User: The target is DUF1876 domain-containing protein: MIATEEWSVTIYIDEREDRTHAEARLHRQHQPEVRANGLARRNPQDSNVPRIGAELAASRALSQLAHQLLDDSIADVEQATGEPAYFHG

The starting nanobody, numbered sequentially, is: EVQLVESGGGLVQAGGSLRLSCAASGFTISNYGKYWYRQAPGKEREWVAAITLSGRILYADSVKGRFTISRDNSKNTVYLQMNSLKPEDTAVYYCNVKRITLGLILTQYWGQGTQVTVSS

Computed backbone of the complex, before any changes:
Amino acid sequence: MIATEEWSVTIYIDEREDRTHAEARLHRQHQPEVRANGLARRNPQDSNVPRIGAELAASRALSQLAHQLLDDSIADVEQATGEPAYFHG
Amino acid sequence: EVQLVESGGGLVQAGGSLRLSCAASGFTISNYGKYWYRQAPGKEREWVAAITLSGRILYADSVKGRFTISRDNSKNTVYLQMNSLKPEDTAVYYCNVKRITLGLILTQYWGQGTQVTVSS
Repeated sequence: MIATEEWSVTIYIDEREDRTHAEARLHRQHQPEVRANGLARRNPQDSNVPRIGAELAASRALSQLAHQLLDDSIADVEQATGEPAYFHG
Repeated sequence: EVQLVESGGGLVQAGGSLRLSCAASGFTISNYGKYWYRQAPGKEREWVAAITLSGRILYADSVKGRFTISRDNSKNTVYLQMNSLKPEDTAVYYCNVKRITLGLILTQYWGQGTQVTVSS
């Protein structure tokens, strides 16, 4: 039997003159929504191309979301075992 | 310089309350998962509570309903409110913060610990 689960991520982009903000929202069945944010600031000496800001902000939001999922995984393991999780550095 | 410093421990009678604080300096706790652990003499360190980066709050079964973890980002501080204390809660309490990057590299900091003693 193959068990499958479908997750979705929606990224909301808000572009302004000097910055782009992205918010990634992760939806999973029977779990609270997880939100992560990314910001891209425009360097006045760089080209003024809005699409680049959106790509960077979205990339940063997605990276932050991944870190939150890893952090949640550690906390869930520690709750299940009652002991600190050990990782090599 | 990075530091975590716990305070608020002490001697209290069973049924009493204490509030532990963990002040961070040299970094911002908002980027880390926030944890409390405790270690009684001769025992393994055990997990007590966590606030994850996503905002989830989790407790060990032995403290649910009695302990509350919280944070104040403006003070760069994590708290543990301990109510209805029992002699079994006697331990050194440690504050810890963790961050794992996508390369699975763990960065964590530990406080020095604060003693909590619950007399019967």

Model: The structures and outcomes discussed here are computed, and remain unverified by measurement.

User: What does the first round, G33A in CDR1 with R99K and L106K in CDR3, do?

Model: It ranks far worse than the start, our initial reference. The original residues only graze target D71, H67 and F87, respectively, yet the variant cannot be placed reliably. Such faint contacts don't explain the loss.

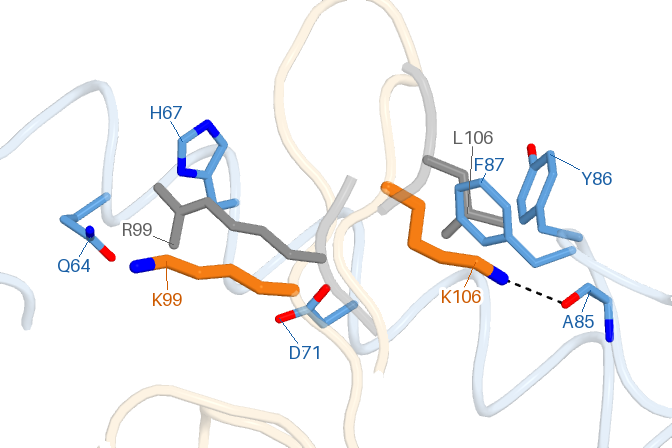
L106K and R99K near target H67 and F87, with old side chains gray, new ones orange and target residues blue. Only one of the repeated predictions is pictured each time, with dashes for its possible hydrogen bonds; the discussion ignores those that don't recur across predictions.

User: How about G33A with L53F in CDR2?

Model: This also ranks far worse, with no dependable pose. Binder L53 normally rests against target Q68 and D71. A ring may not fit there, though G33A, common to both rounds, is also suspect.

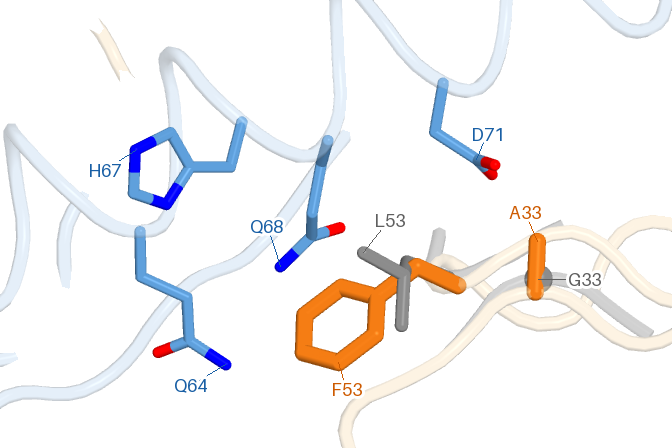
L53F and G33A beside target Q68 and D71.

User: And L53H with I100Y in CDR3?

Model: The modelled interaction gets weaker. Binder H53 hydrogen-bonds to target D71 through its side chain instead of its backbone. Y100 keeps isoleucine's contacts with target L70, I74 and F87, adds Y86, and bonds to F87's backbone. These apparent gains leave the decline unexplained.

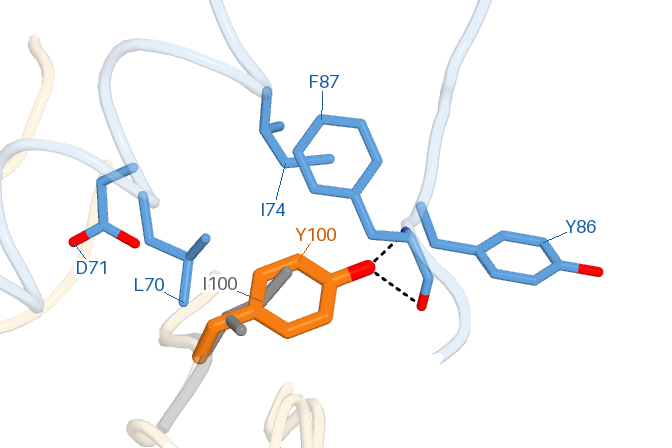
I100Y among target L70, I74, Y86 and F87.

User: What about L102H and L106F, both in CDR3?

Model: The ranking holds about level. Binder position 102 trades packing against target A66 and H67 for a backbone hydrogen bond to H67, while F106 settles against target F87. Loss and gain may cancel.

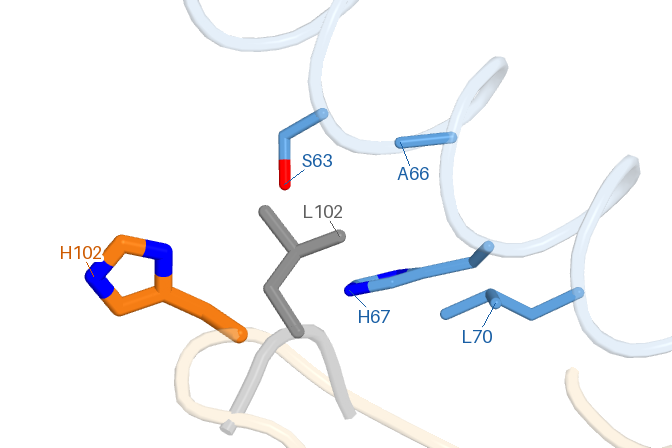
L102H near target A66 and H67.

User: What happens with I100W and its neighbor T101N?

Model: Little change is expected. Binder W100 retains the hydrophobic contacts and adds a backbone hydrogen bond to target H67, which N101 only brushes. Elsewhere, binder Y35 gains a bond to target D71, but binder K98 loses its salt bridge to target E78.

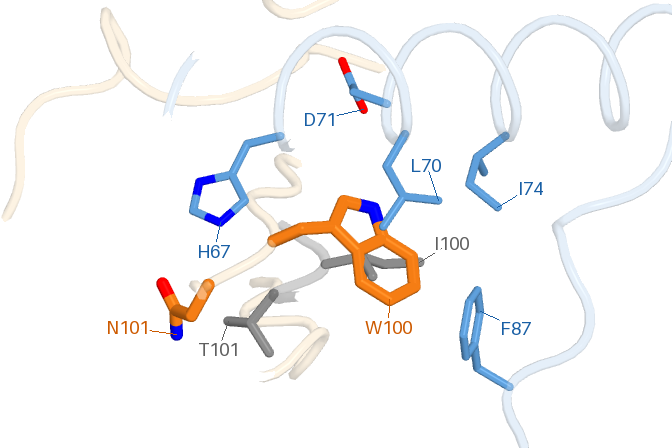
I100W and T101N by target H67, L70, I74 and F87.

User: And L104F with L106M, further along CDR3?

Model: They rank about the same as the reference. Binder F104 and M106 press against target L70 and F87, which the leucines scarcely reach. Extra hydrophobic contact here seems to bring little.

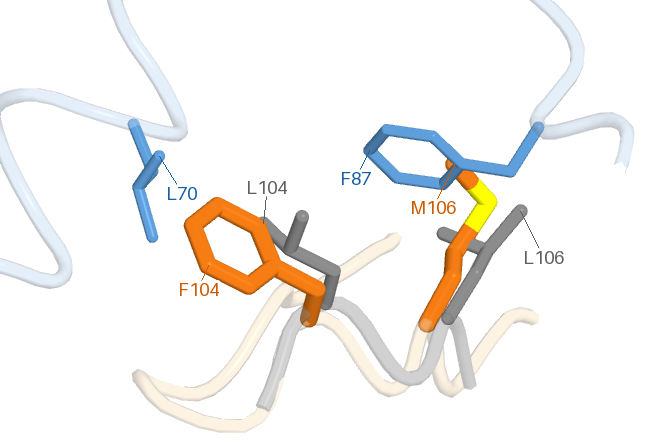
L104F and L106M against target L70 and F87.

User: What do R99K and G103S do in that loop?

Model: They make no real difference. Binder position 99 loses a faint touch on target H67, and 103 has no lasting contact either way. R99K thus looks an unlikely sole cause of the first round's result.

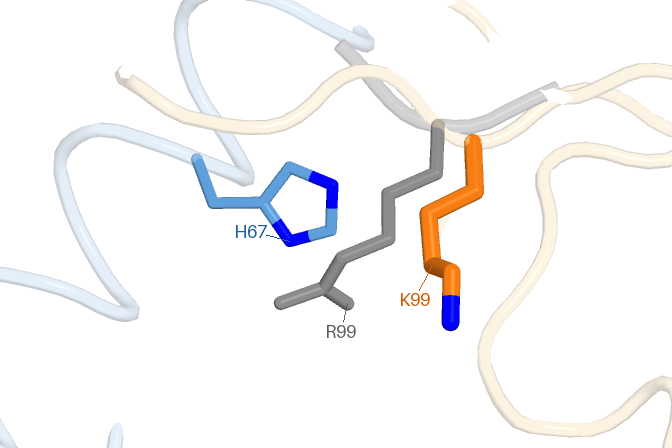
R99K near target H67.

User: How do T52D, S54F and L58M in CDR2 fare?

Model: They are expected to hurt badly, and no credible pose emerges. In the reference, binder T52 and S54 both hydrogen-bond to target D72, while L58 lies against target Q79. Removing both hydroxyls and putting an acid beside D72 plausibly spoils that arrangement.

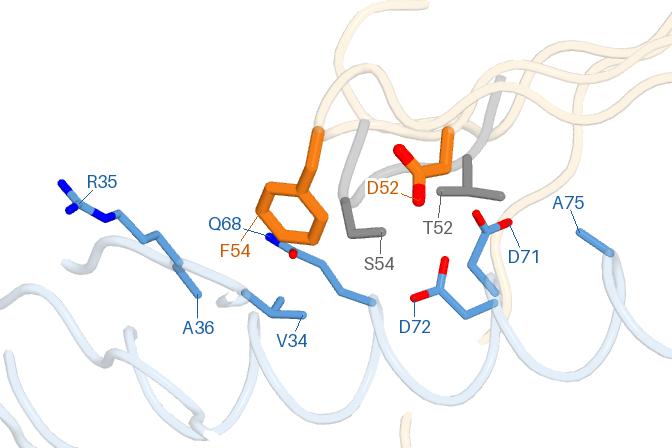
S54F and T52D, overlaid on the earlier pose, near target Q68 and D72.

User: What about K34N in CDR1 and T101D in CDR3?

Model: This pair ranks better and becomes the reference. Binder position 34 makes no stable contact before or after, and 101 stays peripheral, so the effect may be indirect. Binder Y35 gains hydrogen bonds to target D71 and framework R45 meets target P84, although binder I100 leaves target F87.

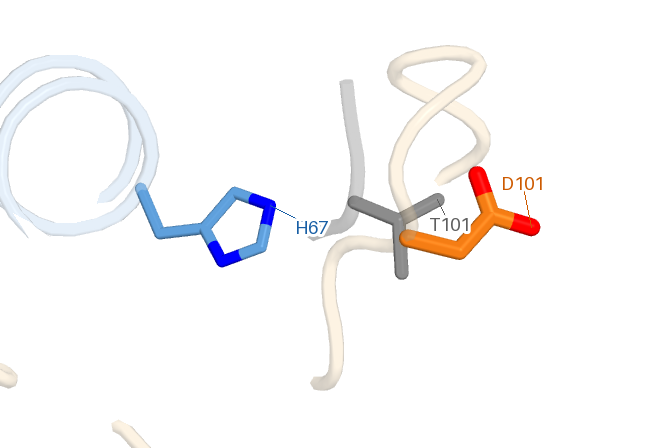
T101D near target H67.

User: From there, what do Y35W in CDR1 and T52I and R56K in CDR2 do?

Model: The design ranks much worse and has no trustworthy pose. Tryptophan and isoleucine lack the hydroxyls that bond to target D71 and D72, a likely cost. Lysine preserves the charge with which binder R56 pairs with target D76, making it less suspect.

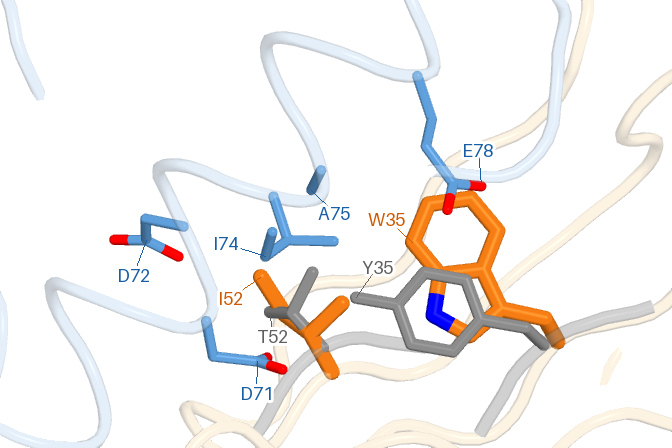
Y35W and T52I by target D71, D72 and A75.

User: And Y59F in CDR2 with D101L?

Model: The modelled interaction is essentially unchanged. Binder position 59 bonds to target Q79 through its backbone, which phenylalanine does too. L101 loses only a glancing contact with target H67, so the aspartate seems dispensable.

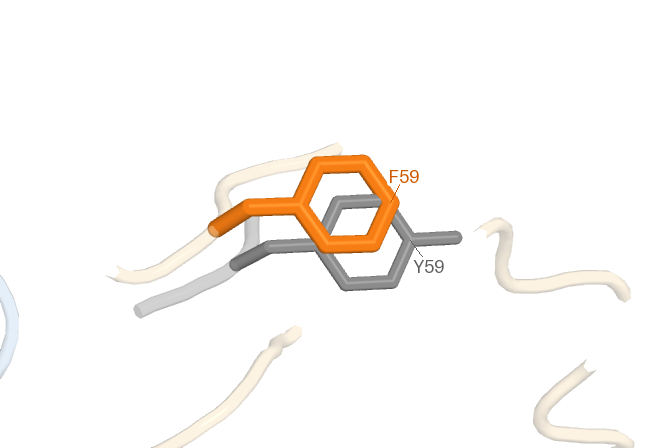
Y59F, with no target residue close enough to show.

User: How about T52Y with S54P?

Model: That ranks far worse, leaving the pose uncertain. Both small hydroxyl residues facing target D72 are replaced again. Tyrosine is probably too long to reproduce the bond, and proline cannot donate one.

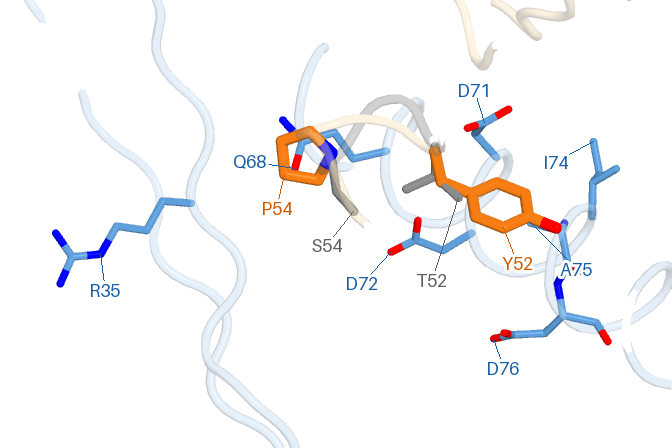
T52Y and S54P, overlaid on the earlier pose, near target Q68 and D72.

User: What if S54P comes with I100W and Q108E in CDR3?

Model: A large drop in ranking follows, without a reliable placement. I100W is tolerated in round five, and binder Q108 only skims target A85. Suspicion falls on proline removing a bond to target D72, though it isn't isolated.

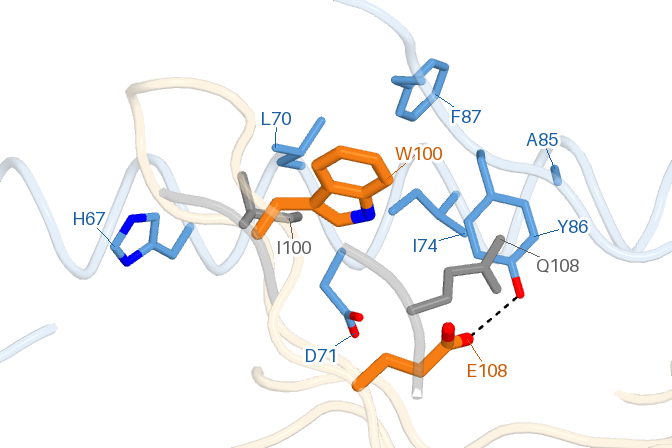
I100W and Q108E near target L70, I74, A85 and F87.

User: What comes of Y35Q, R56K and D101N?

Model: The ranking hardly moves. Binder Q35 gives up tyrosine's contacts with target D71 and A75, K56 preserves the salt bridge to target D76, and N101 remains marginal. Binder L58 now reaches target A75 and I100 regains target F87, perhaps compensating.

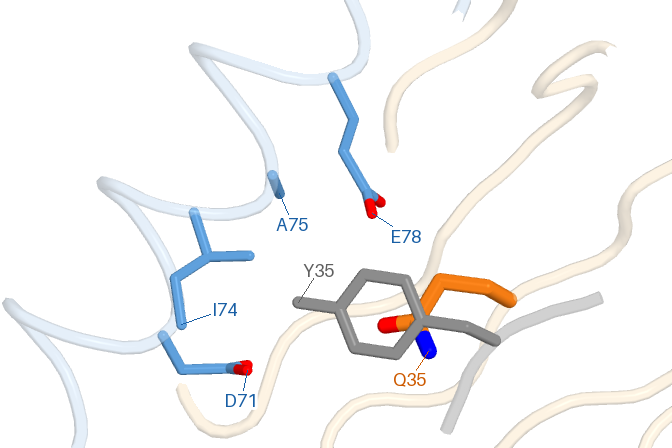
Y35Q near target D71, A75 and E78.

User: And Y35F with K98Q in CDR3?

Model: These are predicted to hurt severely, and the pose becomes unreliable. They remove binder Y35's hydroxyl, bonded to target D71, and K98's charge, paired with target E78. Other variants tolerate losing either contact, so losing both may be the problem.

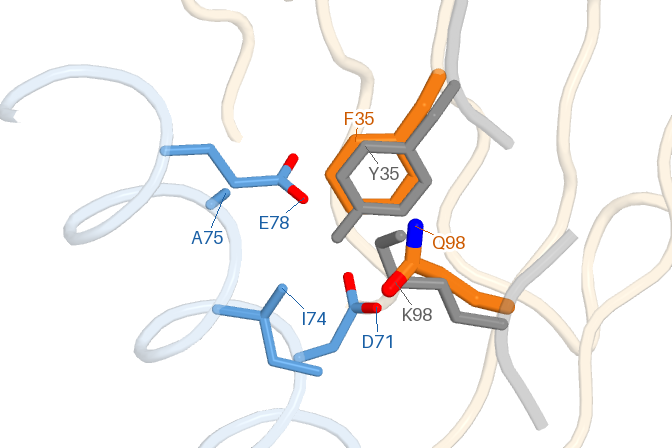
Y35F and K98Q by target D71, I74 and E78.

User: What about Y35R with I100W?

Model: The modelled interaction gets stronger, making this the new reference. Binder R35 forms salt bridges with target D71 and E78, while K98 loses its own to E78. W100 covers target H67, L70, I74 and F87. Since I100W with T101N changes little in round five, a positive charge between two acids is the likelier contributor, but that is an inference.

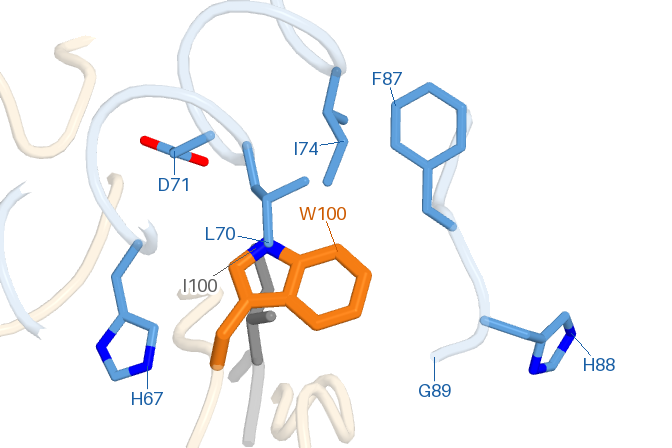
I100W against target H67, L70, I74 and F87.

User: How do G33D and R35W in CDR1 compare?

Model: They rank far worse, with no convincing pose. Tryptophan cannot make arginine's salt bridges, and aspartate at binder position 33 would put a negative charge near target D71. Either could be responsible.

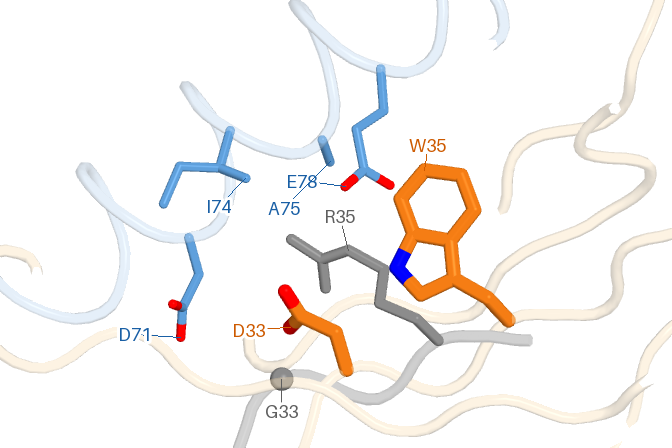
R35W and G33D near target D71 and E78.

User: What do W100Q, L104S and I105T do in CDR3?

Model: They are expected to help, and become the reference. Binder Q100 lies along target L70, I74, Y86 and F87, swapping a bond to H67 for one to F87's backbone. S104 and T105 replace hydrophobic side chains that do little at the interface. Binder K98 recovers target E78, and R99 bonds to target Q64. No single mutation can take the credit.

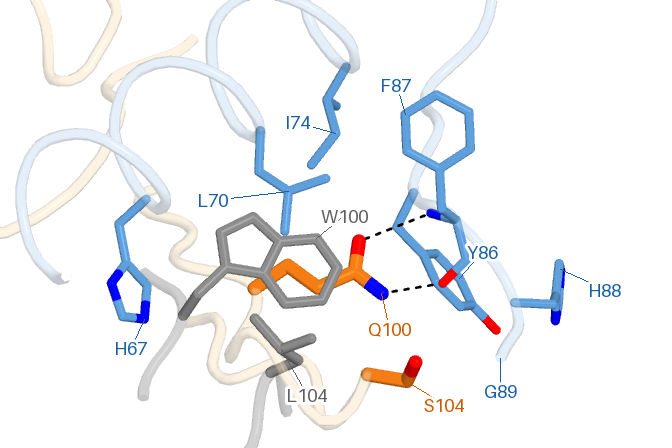
W100Q and L104S near target L70, I74, Y86 and F87.

User: And L53S with K98N and R99N?

Model: The modelled interaction gets much weaker. Binder S53 bonds to target D71 but loses leucine's packing against H67, Q68 and D71. N98 forfeits the links to target E78 and A85, and N99 those to Q64 and H67. Shorter side chains and two fewer positive charges probably leave too little holding this acidic surface.

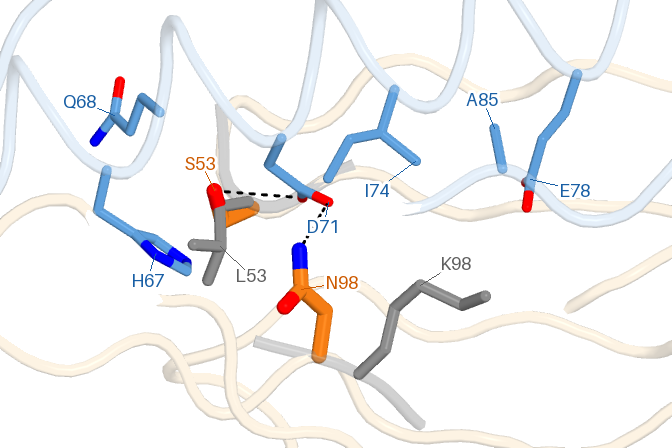
L53S and K98N near target H67, Q68, D71 and E78.

User: Which design is best overall?

Model: The one from round eighteen, carrying K34N, Y35R, I100Q, T101D, L104S and I105T. It ranks far better than the start, with a confidently predicted interface: EVQLVESGGGLVQAGGSLRLSCAASGFTISNYGNRWYRQAPGKEREWVAAITLSGRILYADSVKGRFTISRDNSKNTVYLQMNSLKPEDTAVYYCNVKRQDLGSTLTQYWGQGTQVTVSS

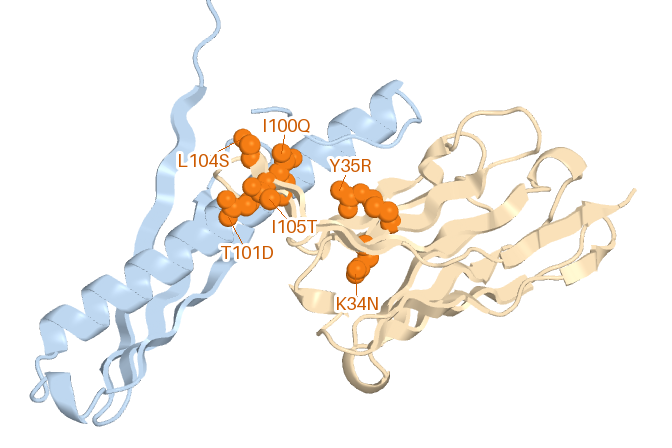
The final complex, target pale blue and binder pale orange, with side chains that differ from the start as orange spheres.

User: What does this target want from a binder?

Model: The predictions favor positive charges and hydrogen-bond donors along its acidic helix. Binder R35 pairs with target D71 and E78, K98 with E78, and arginine or lysine at 56 with D76. Small hydroxyl residues at binder 52 and 54 suit target D72.

Around these, binder L53 supplies packing near target Q68, while framework Y37 and W47, with L58 and the backbone of 59, hold the region of target E78 and Q79. Binder position 100 needs to cover the hydrophobic patch of target L70, I74 and F87, which glutamine can do while bonding to the backbone. Binder R99 and L102 flank target H67, whereas 104 and 105 can be polar.

The predictions discourage replacing binder G33, T52, L53, S54 or K98, or putting tryptophan or phenylalanine at 35. Every variant with such a change ranks worse, although each carries other mutations too.